Nanobody variants against the transcriptional regulator AdhR

The target is the bacterial HTH-type transcriptional regulator AdhR: MNYHIGEFSKKVELSIDTLRYYEKIGLIHPERDDINRRIYCERDISWLNFIFRLKATNMPIKQIQYYSKLRYMGDITLKERLKLLEKQMNRLHIQKNNIEENILHLERKIGIYKEKIKKQEVNK

The starting binder is a nanobody (VHH): QLQLVESGGGLVQAGGSLRLSCTASGSSFLAGWFRQGPGKEREFVAVIDIYDGQTYYVDSVKGRFTISRDNAKNTLYLQMNSLKSEDTAVYYCAAPVYRKTNENYWGKGTRVTVSS

Structure prediction before any mutation:
């Protein structure tokens, strides 16, 4: 199934301006028909969904751009693309550990405040 | 149809420099360099986005290699400095085939030999 930019914009729920911007920064490279109109296909939907998942992991935009360029070069770049994903996985593990540490600190603070409030209620 | 012809390979001592060229008969949104060392798989070296000029390199060549393009001559360059014996390979330029998944136009390659 092929889509022109207007239909594709509705399909993926992105503005036409956002789609043009993604092309400008190299995240997507739509094909062109014989009168030079952009053509998108189901593979472009799948690729956009993967870009969104990478963005949701807080992957730096420059690394998403790099991944996109490697992807367009095909399977010959699989090892380099894997390295980028492994690097991002390591970032996620660091973020997870930081969140866990912050939860522990906040739990201690909450505990202190609950005890102070409980003592105030008892001494009323 | 895109035709790619590499040149500039040769024999050089470790620490030396070479500049590779790739002349193209047309254009693509991406162009890059790959290499294949003795007994090894072909591997990625560098890529340049033709429209925004952004460049990316495999970690082993960062700071030593520079990819660039001369739009007027439709020529892709790879400047290789501080060459090491492990850079010995046949170097290929490549660009993705429009409308084809997992296919590139390839040149025939140019051999670079770095002697220790």
């Amino acid at each position: 199934m092929n889509y022109h930019i207007g239909e594709f914009s509705k399909k993926v729920e992105l503005s036409i301006d956002t789609l043009r911007y993604y092309e400008k920064i190299g995240l997507i490279h739509p094909e062109r028909d014989d009168i030079n109109r952009r053509i998108y296909c189901e593979r472009d939907i799948s690729w956009l969904n993967f870009i969104f998942r990478l963005k949701a992991t807080n992957m730096p935009i420059k690394q998403i751009q790099y991944y996109s360029k490697l992807r367009y070069m095909g399977d010959i770049t699989l090892k380099e693309r894997l390295k980028l994903l492994e690097k991002q996985m390591n970032r996620l593990h660091i973020q997870k550990n930081n969140i866990e540490e912050n939860i522990l600190h906040l739990e201690r603070k909450i505990g202190i405040y609950k005890e102070k409030i409980k003592k105030q209620e008892v001494n009323k | 149809q895109l035709q790619l012809v590499e040149s500039g390979g040769g024999l050089v001592q470790a620490g030396g420099s070479l500049r590779l060229s790739c002349t193209a008969s047309g254009s693509s949104f991406l162009a890059g360099w790959f290499r294949q060392g003795p007994g090894k798989e072909r591997e990625f070296v560098a890529v340049i986005d033709i429209y925004d000029g952004q460049t990316y390199y495999v970690d082993s060549v960062k700071g030593r290699f520079t990819i660039s393009r001369d739009n007027a001559k439709n020529t892709l360059y790879l400047q290789m400095n501080s060459l090491k014996s492990e850079d010995t390979a046949v170097y290929y330029c490549a660009a993705p085939v429009y409308r084809k998944t997992n296919e590139n136009y390839w040149g025939k390659g140019t051999r670079v030999t770095v002697s220790s």

The site centres on a target helix bearing Y66, K69, L70, Y72 and M73. Binder F29, L30, F34, F44, Y56 and P96 rest against it, and binder D49 forms a salt bridge with target K69. The binder loop from Y98 to N104 reaches target E31, R32, R43, M73 and D75.

Numbering runs sequentially along each chain, without an antibody scheme, and every mutation is in the binder. Structures and outcomes are computed rather than measured, with each change in binding reflecting how a structure prediction model scores the variant's interface.

What does Y98->R + N104->L do to the starting design? The pair is predicted to improve binding and becomes the running best. R98 keeps the tyrosine's hydrogen bond to the target R32 backbone and replaces packing against target E31 with a salt bridge. L104 still touches target M73 but cannot hydrogen-bond to its backbone as asparagine does. Binder R99 also gains a backbone hydrogen bond to target E31. Charge pairing may help, though this trial isolates neither mutation.

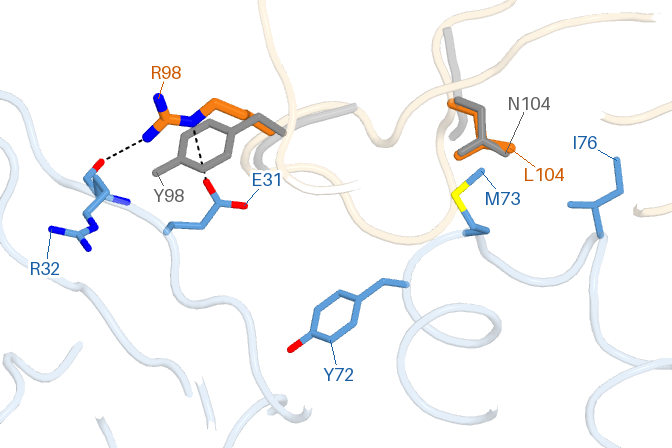
Y98->R + N104->L near target E31, R32 and M73, with old side chains gray, new ones orange and target residues blue. Dashes in these pictures mark polar contacts in a single prediction; the text follows the consensus of the predictions, so the two can differ.

How does D52->N fare? It is superior by the score and is carried forward. Binder D52 gives up a salt bridge with target K69, and the neutral amide instead donates a hydrogen bond to the target K24 backbone. Binder V47 and Q54 gain contacts with target K69. Since binder D49 already pairs with that lysine, a second acid may be less useful here than a donor.

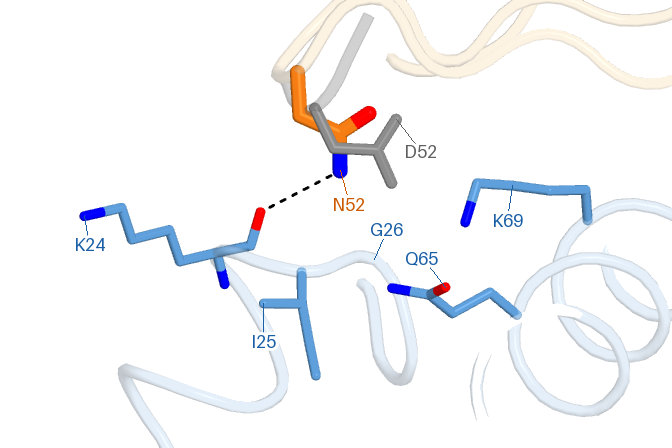
D52->N with target K24, I25 and K69.

What comes of V47->I + D49->R? The pair is predicted to be severely damaging and is dropped. In the running best, both binder residues lie against target K69, with D49 supplying the salt bridge. The variant cannot be placed reliably, so its contacts are unknown. Arginine beside lysine could cause repulsion, and the larger isoleucine could add crowding.

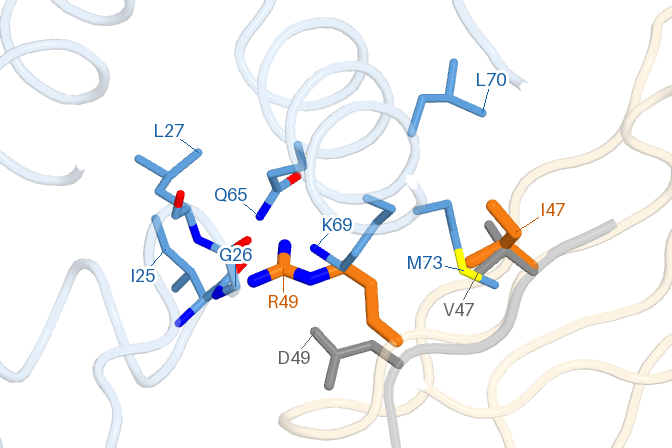
V47->I + D49->R laid onto the earlier design's pose, near target I25, K69 and M73.

What happens with K100->H + L104->N? This combination is predicted to be advantageous and becomes the running best. Binder K100 has no lasting target contact, whereas H100 nestles against target R43, D44 and Y72. It hydrogen-bonds to target D44 and R71, and through its backbone to target R43. Restoring N104 recovers the bond to the target M73 backbone, while binder R98 loses its salt bridge. A compact polar ring seems to suit the pocket, although both mutations may contribute.

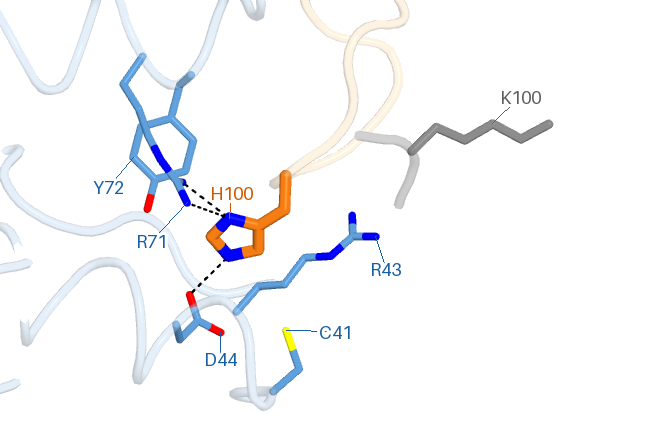
K100->H among target R43, D44, R71 and Y72, with the old binder laid onto the new pose.

Does P96->D change the picture? It is far inferior by the score, so proline stays. Binder P96 sits against target M73, while D96 hydrogen-bonds to target H29. The binder shifts, and its F29 and L30 lose packing against the target. Replacing a rigid, nonpolar ring with a charge probably disturbs both the loop's shape and its fit to the methionine.

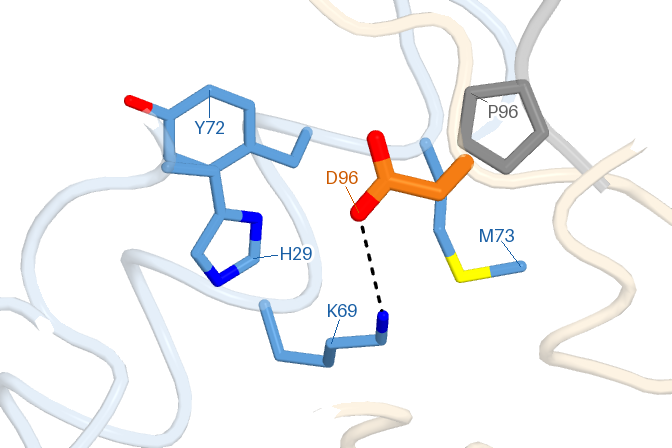
P96->D with target H29, Y72 and M73.

Where does F29->L + R99->Q lead? It is predicted to impair binding greatly and is not kept. Binder F29 lies against target H29 and Y72, but leucine holds neither. Q99 retains much of the arginine's packing, yet loses the salt bridge to target E31 and the hydrogen bonds to the target backbone at H29 and P30. Either loss could account for the decline.

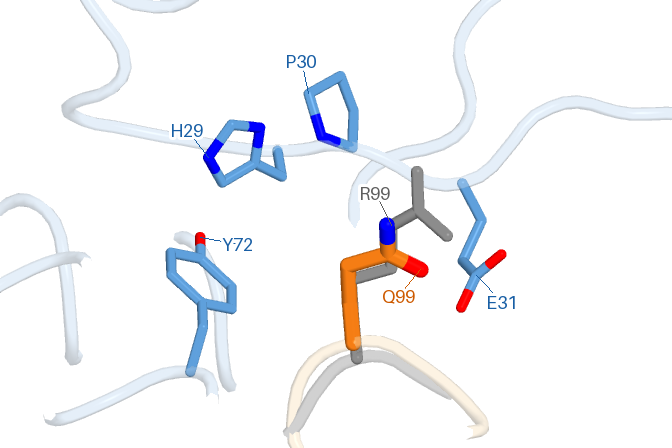
R99->Q beside target H29, P30, E31 and Y72.

What about D49->W + N52->T? The variant is inferior to the running best by the score. W49 spreads over target I25, G26, H29 and K69 and bonds to the target K24 backbone, while T52 merely rests against that residue, losing the asparagine's hydrogen bond. The salt bridge to target K69 is gone. Broader packing apparently fails to repay the lost polar contacts.

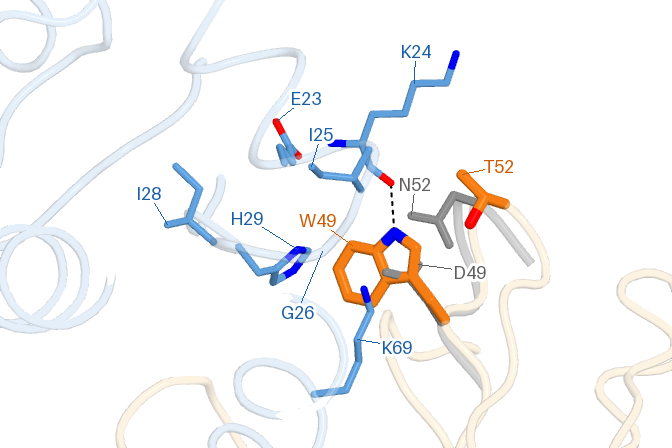
D49->W + N52->T near target K24, I25, H29 and K69.

How does L30->F + Y56->T compare? It is predicted to impair binding and is set aside. F30 keeps the leucine's partners and adds target H29, while the smaller T56 holds target Y66 and K69 but no longer reaches Q65. Binder D49 also loses its salt bridge with target K69. Both mutated positions touch that lysine, so either may unsettle it.

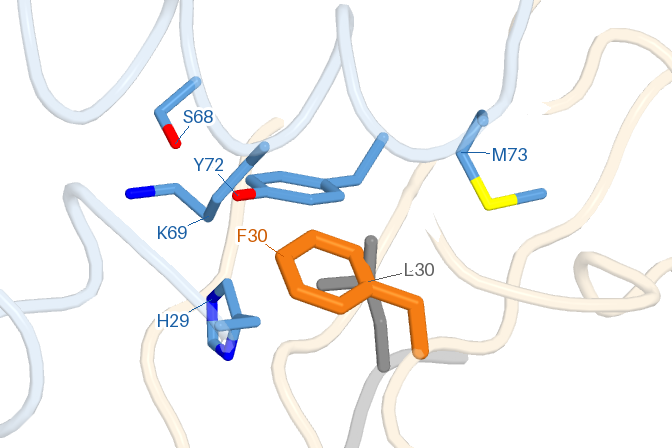
L30->F with target H29, K69, Y72 and M73.

What follows from D49->Q + Y56->W? The pair is predicted to be damaging, and the running best stands. Neutral Q49 only grazes target I25 and G26, giving up the aspartate's bonds to target H29 and K69. W56 touches target Q65 and Y66 but loses K69, as does binder L30. The weakened hold around that lysine is a likely cause.

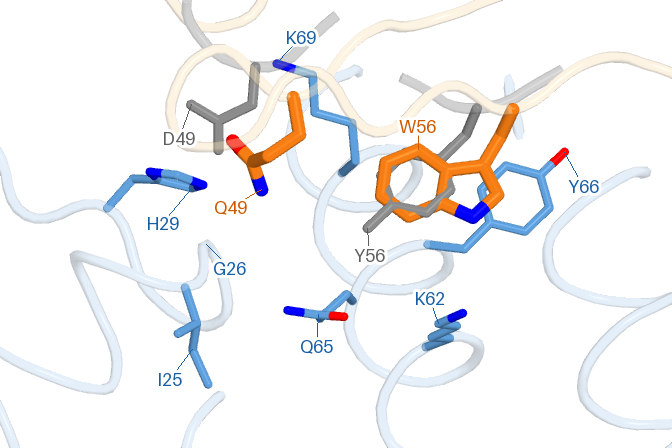
D49->Q + Y56->W near target I25, Q65, Y66 and K69.

What does N104->F do on its own? By the score it is inferior, so asparagine remains. The ring lies against target M73 and G74 but sacrifices the hydrogen bond to the M73 backbone. Elsewhere, binder E41 loses its salt bridge with target K79. A small polar side chain may fit this stretch of backbone better than a bulky ring.

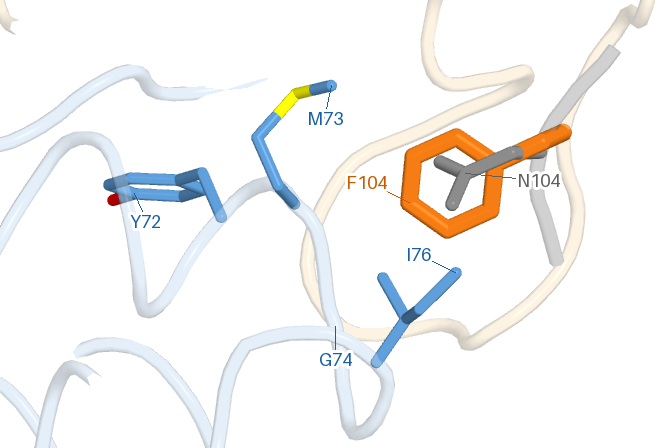
N104->F beside target M73, G74 and I76.

And R98->G + H100->Y? The pair is predicted to be tolerated, with no clear change, and is not adopted. Binder R98 by now only brushes target E31, so glycine probably removes little. Y100 occupies the histidine's pocket, keeping hydrogen bonds to target R43 and D44 and packing more widely, against target C41, W47 and R71. The pocket seems to accept either ring.

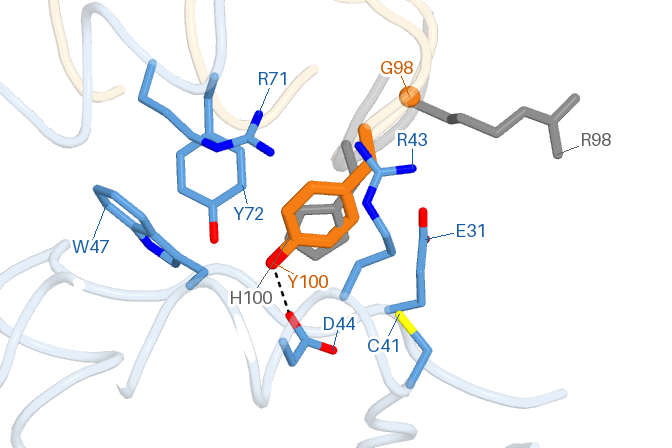
R98->G + H100->Y with target E31, R43, D44, W47 and Y72.

How does Y56->M + P96->Y turn out? A large loss of binding is predicted, and the variant is discarded. In the running best, binder Y56 covers target Q65, Y66 and K69, and binder P96 meets target M73. The model finds no dependable arrangement for the variant, so no new contacts explain the result. Tyrosine may be too large for the proline's place, but the methionine could also be responsible.

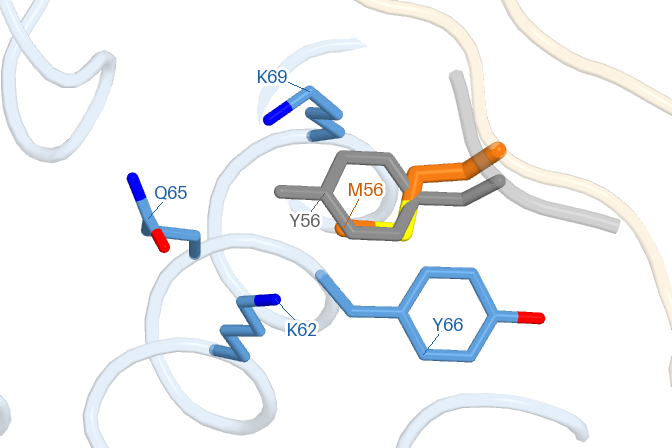
Y56->M near target Q65, Y66 and K69.

What is the effect of Q54->R + H100->K? It is far inferior by the score, leaving the running best in place. Binder position 54 hardly reaches the target with either side chain. K100, however, abandons all the histidine's contacts, and neighbouring binder R99 loses its bonds to the target backbone at H29 and P30. The emptied pocket is the likelier cause, though R54 may add to the cost.

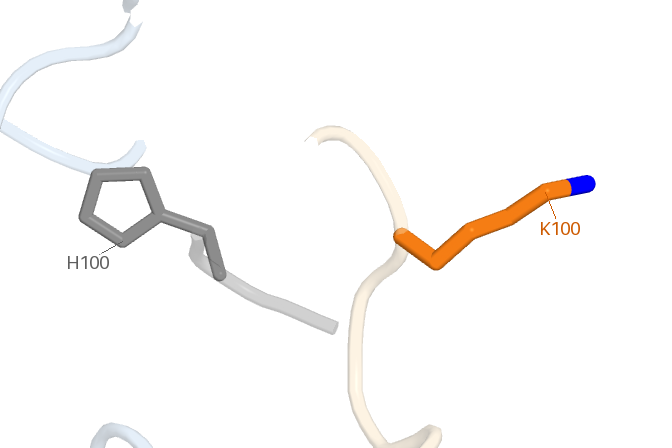
H100->K, with the old binder laid onto the new pose.

Does N102->R make a difference? It is about level by the score, so N102 is retained. The asparagine hydrogen-bonds to both the side chain and the backbone of target D75. Arginine engages the same residue through a salt bridge and a bond between backbones, while binder R99 and H100 lose touch with target Y72. These gains and losses may cancel.

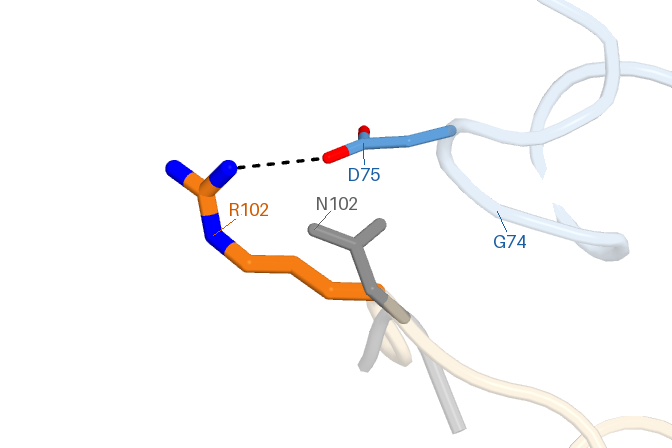
N102->R beside target G74 and D75.

What does P96->M + R99->S bring? Binding is predicted to be impaired, and neither mutation is kept. M96 touches target Y72 as well as M73, but binder L30 loses both. The short S99 keeps its bond to the target H29 backbone while losing target P30 and the salt bridge to target E31. Displaced packing and lost charge pairing are both plausible reasons.

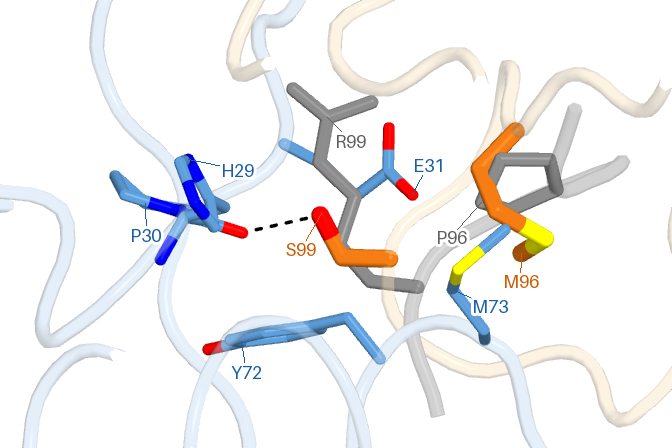
P96->M + R99->S with target H29, E31, Y72 and M73.

Where does Y51->V + Y56->W rank? It is predicted to be tolerated, roughly matching the running best without replacing it. Neither residue at binder position 51 makes a persistent contact, and W56 covers target Q65, Y66 and K69 just as tyrosine does. This suggests that the earlier decline with D49->Q + Y56->W owes more to losing the aspartate.

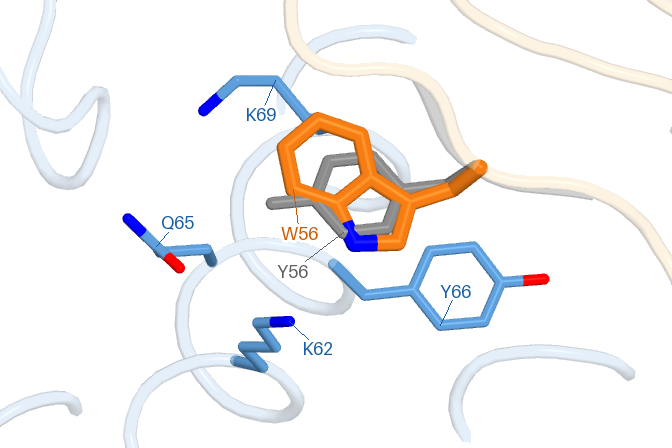
Y56->W alongside target Q65, Y66 and K69.

What results from H100->R alone? It is predicted to be damaging, so histidine stays. Arginine makes no stable contact with the pocket around target R43, D44, R71 and Y72, and binder R99 again loses its bonds to the target backbone at H29 and P30. Like lysine, it is long and positive, and may be repelled by the target's arginines despite the nearby aspartate.

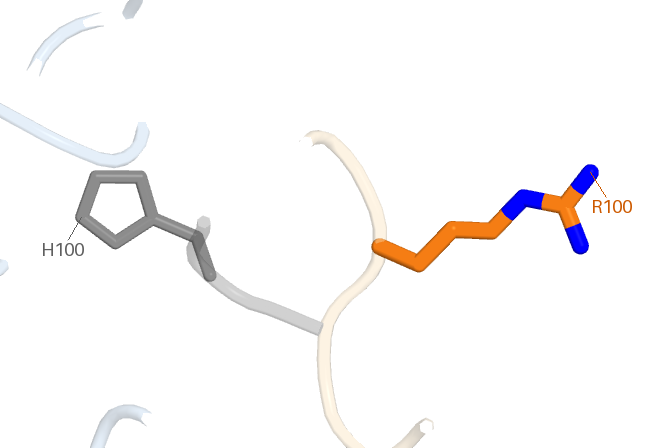
H100->R, with the old binder laid onto the new pose.

The best design overall carries D52->N + Y98->R + K100->H and is far superior to the start by the score, with a confidently predicted interface: QLQLVESGGGLVQAGGSLRLSCTASGSSFLAGWFRQGPGKEREFVAVIDIYNGQTYYVDSVKGRFTISRDNAKNTLYLQMNSLKSEDTAVYYCAAPVRRHTNENYWGKGTRVTVSS

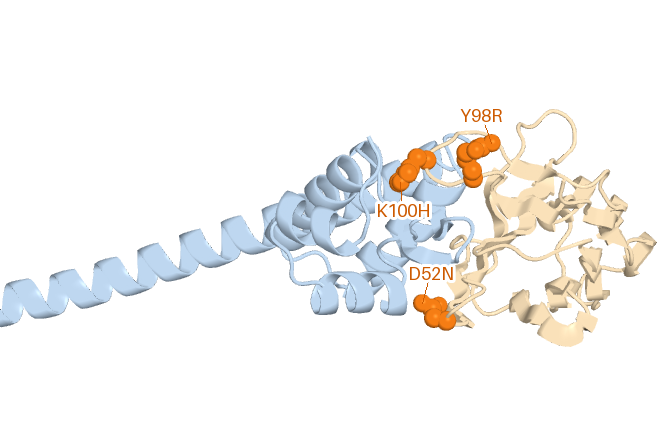
The final complex, with the target pale blue, the binder pale orange and side chains that differ from the start as orange spheres.

What, then, does AdhR want from a binder? The predictions favor nonpolar and aromatic packing along the target helix from Y66 to M73, supplied by binder F29, L30, F34, F44, V47, P96 and a large ring at 56. They favor an acid at binder 49 to pair with target K69, and a neutral hydrogen-bond donor at binder 52. In the binder's long loop, they favor R99 against target E31 and the adjacent backbone, histidine or perhaps tyrosine at 100, asparagine or arginine at 102 facing target D75, and asparagine at 104.

Single mutations in the binder argue against aspartate at 96, arginine at 100 and phenylalanine at 104. Paired mutations argue, less directly, against lysine at 100 and against replacing F29, D49 or R99. Extra packing is generally not favored when it costs an existing salt bridge or backbone hydrogen bond.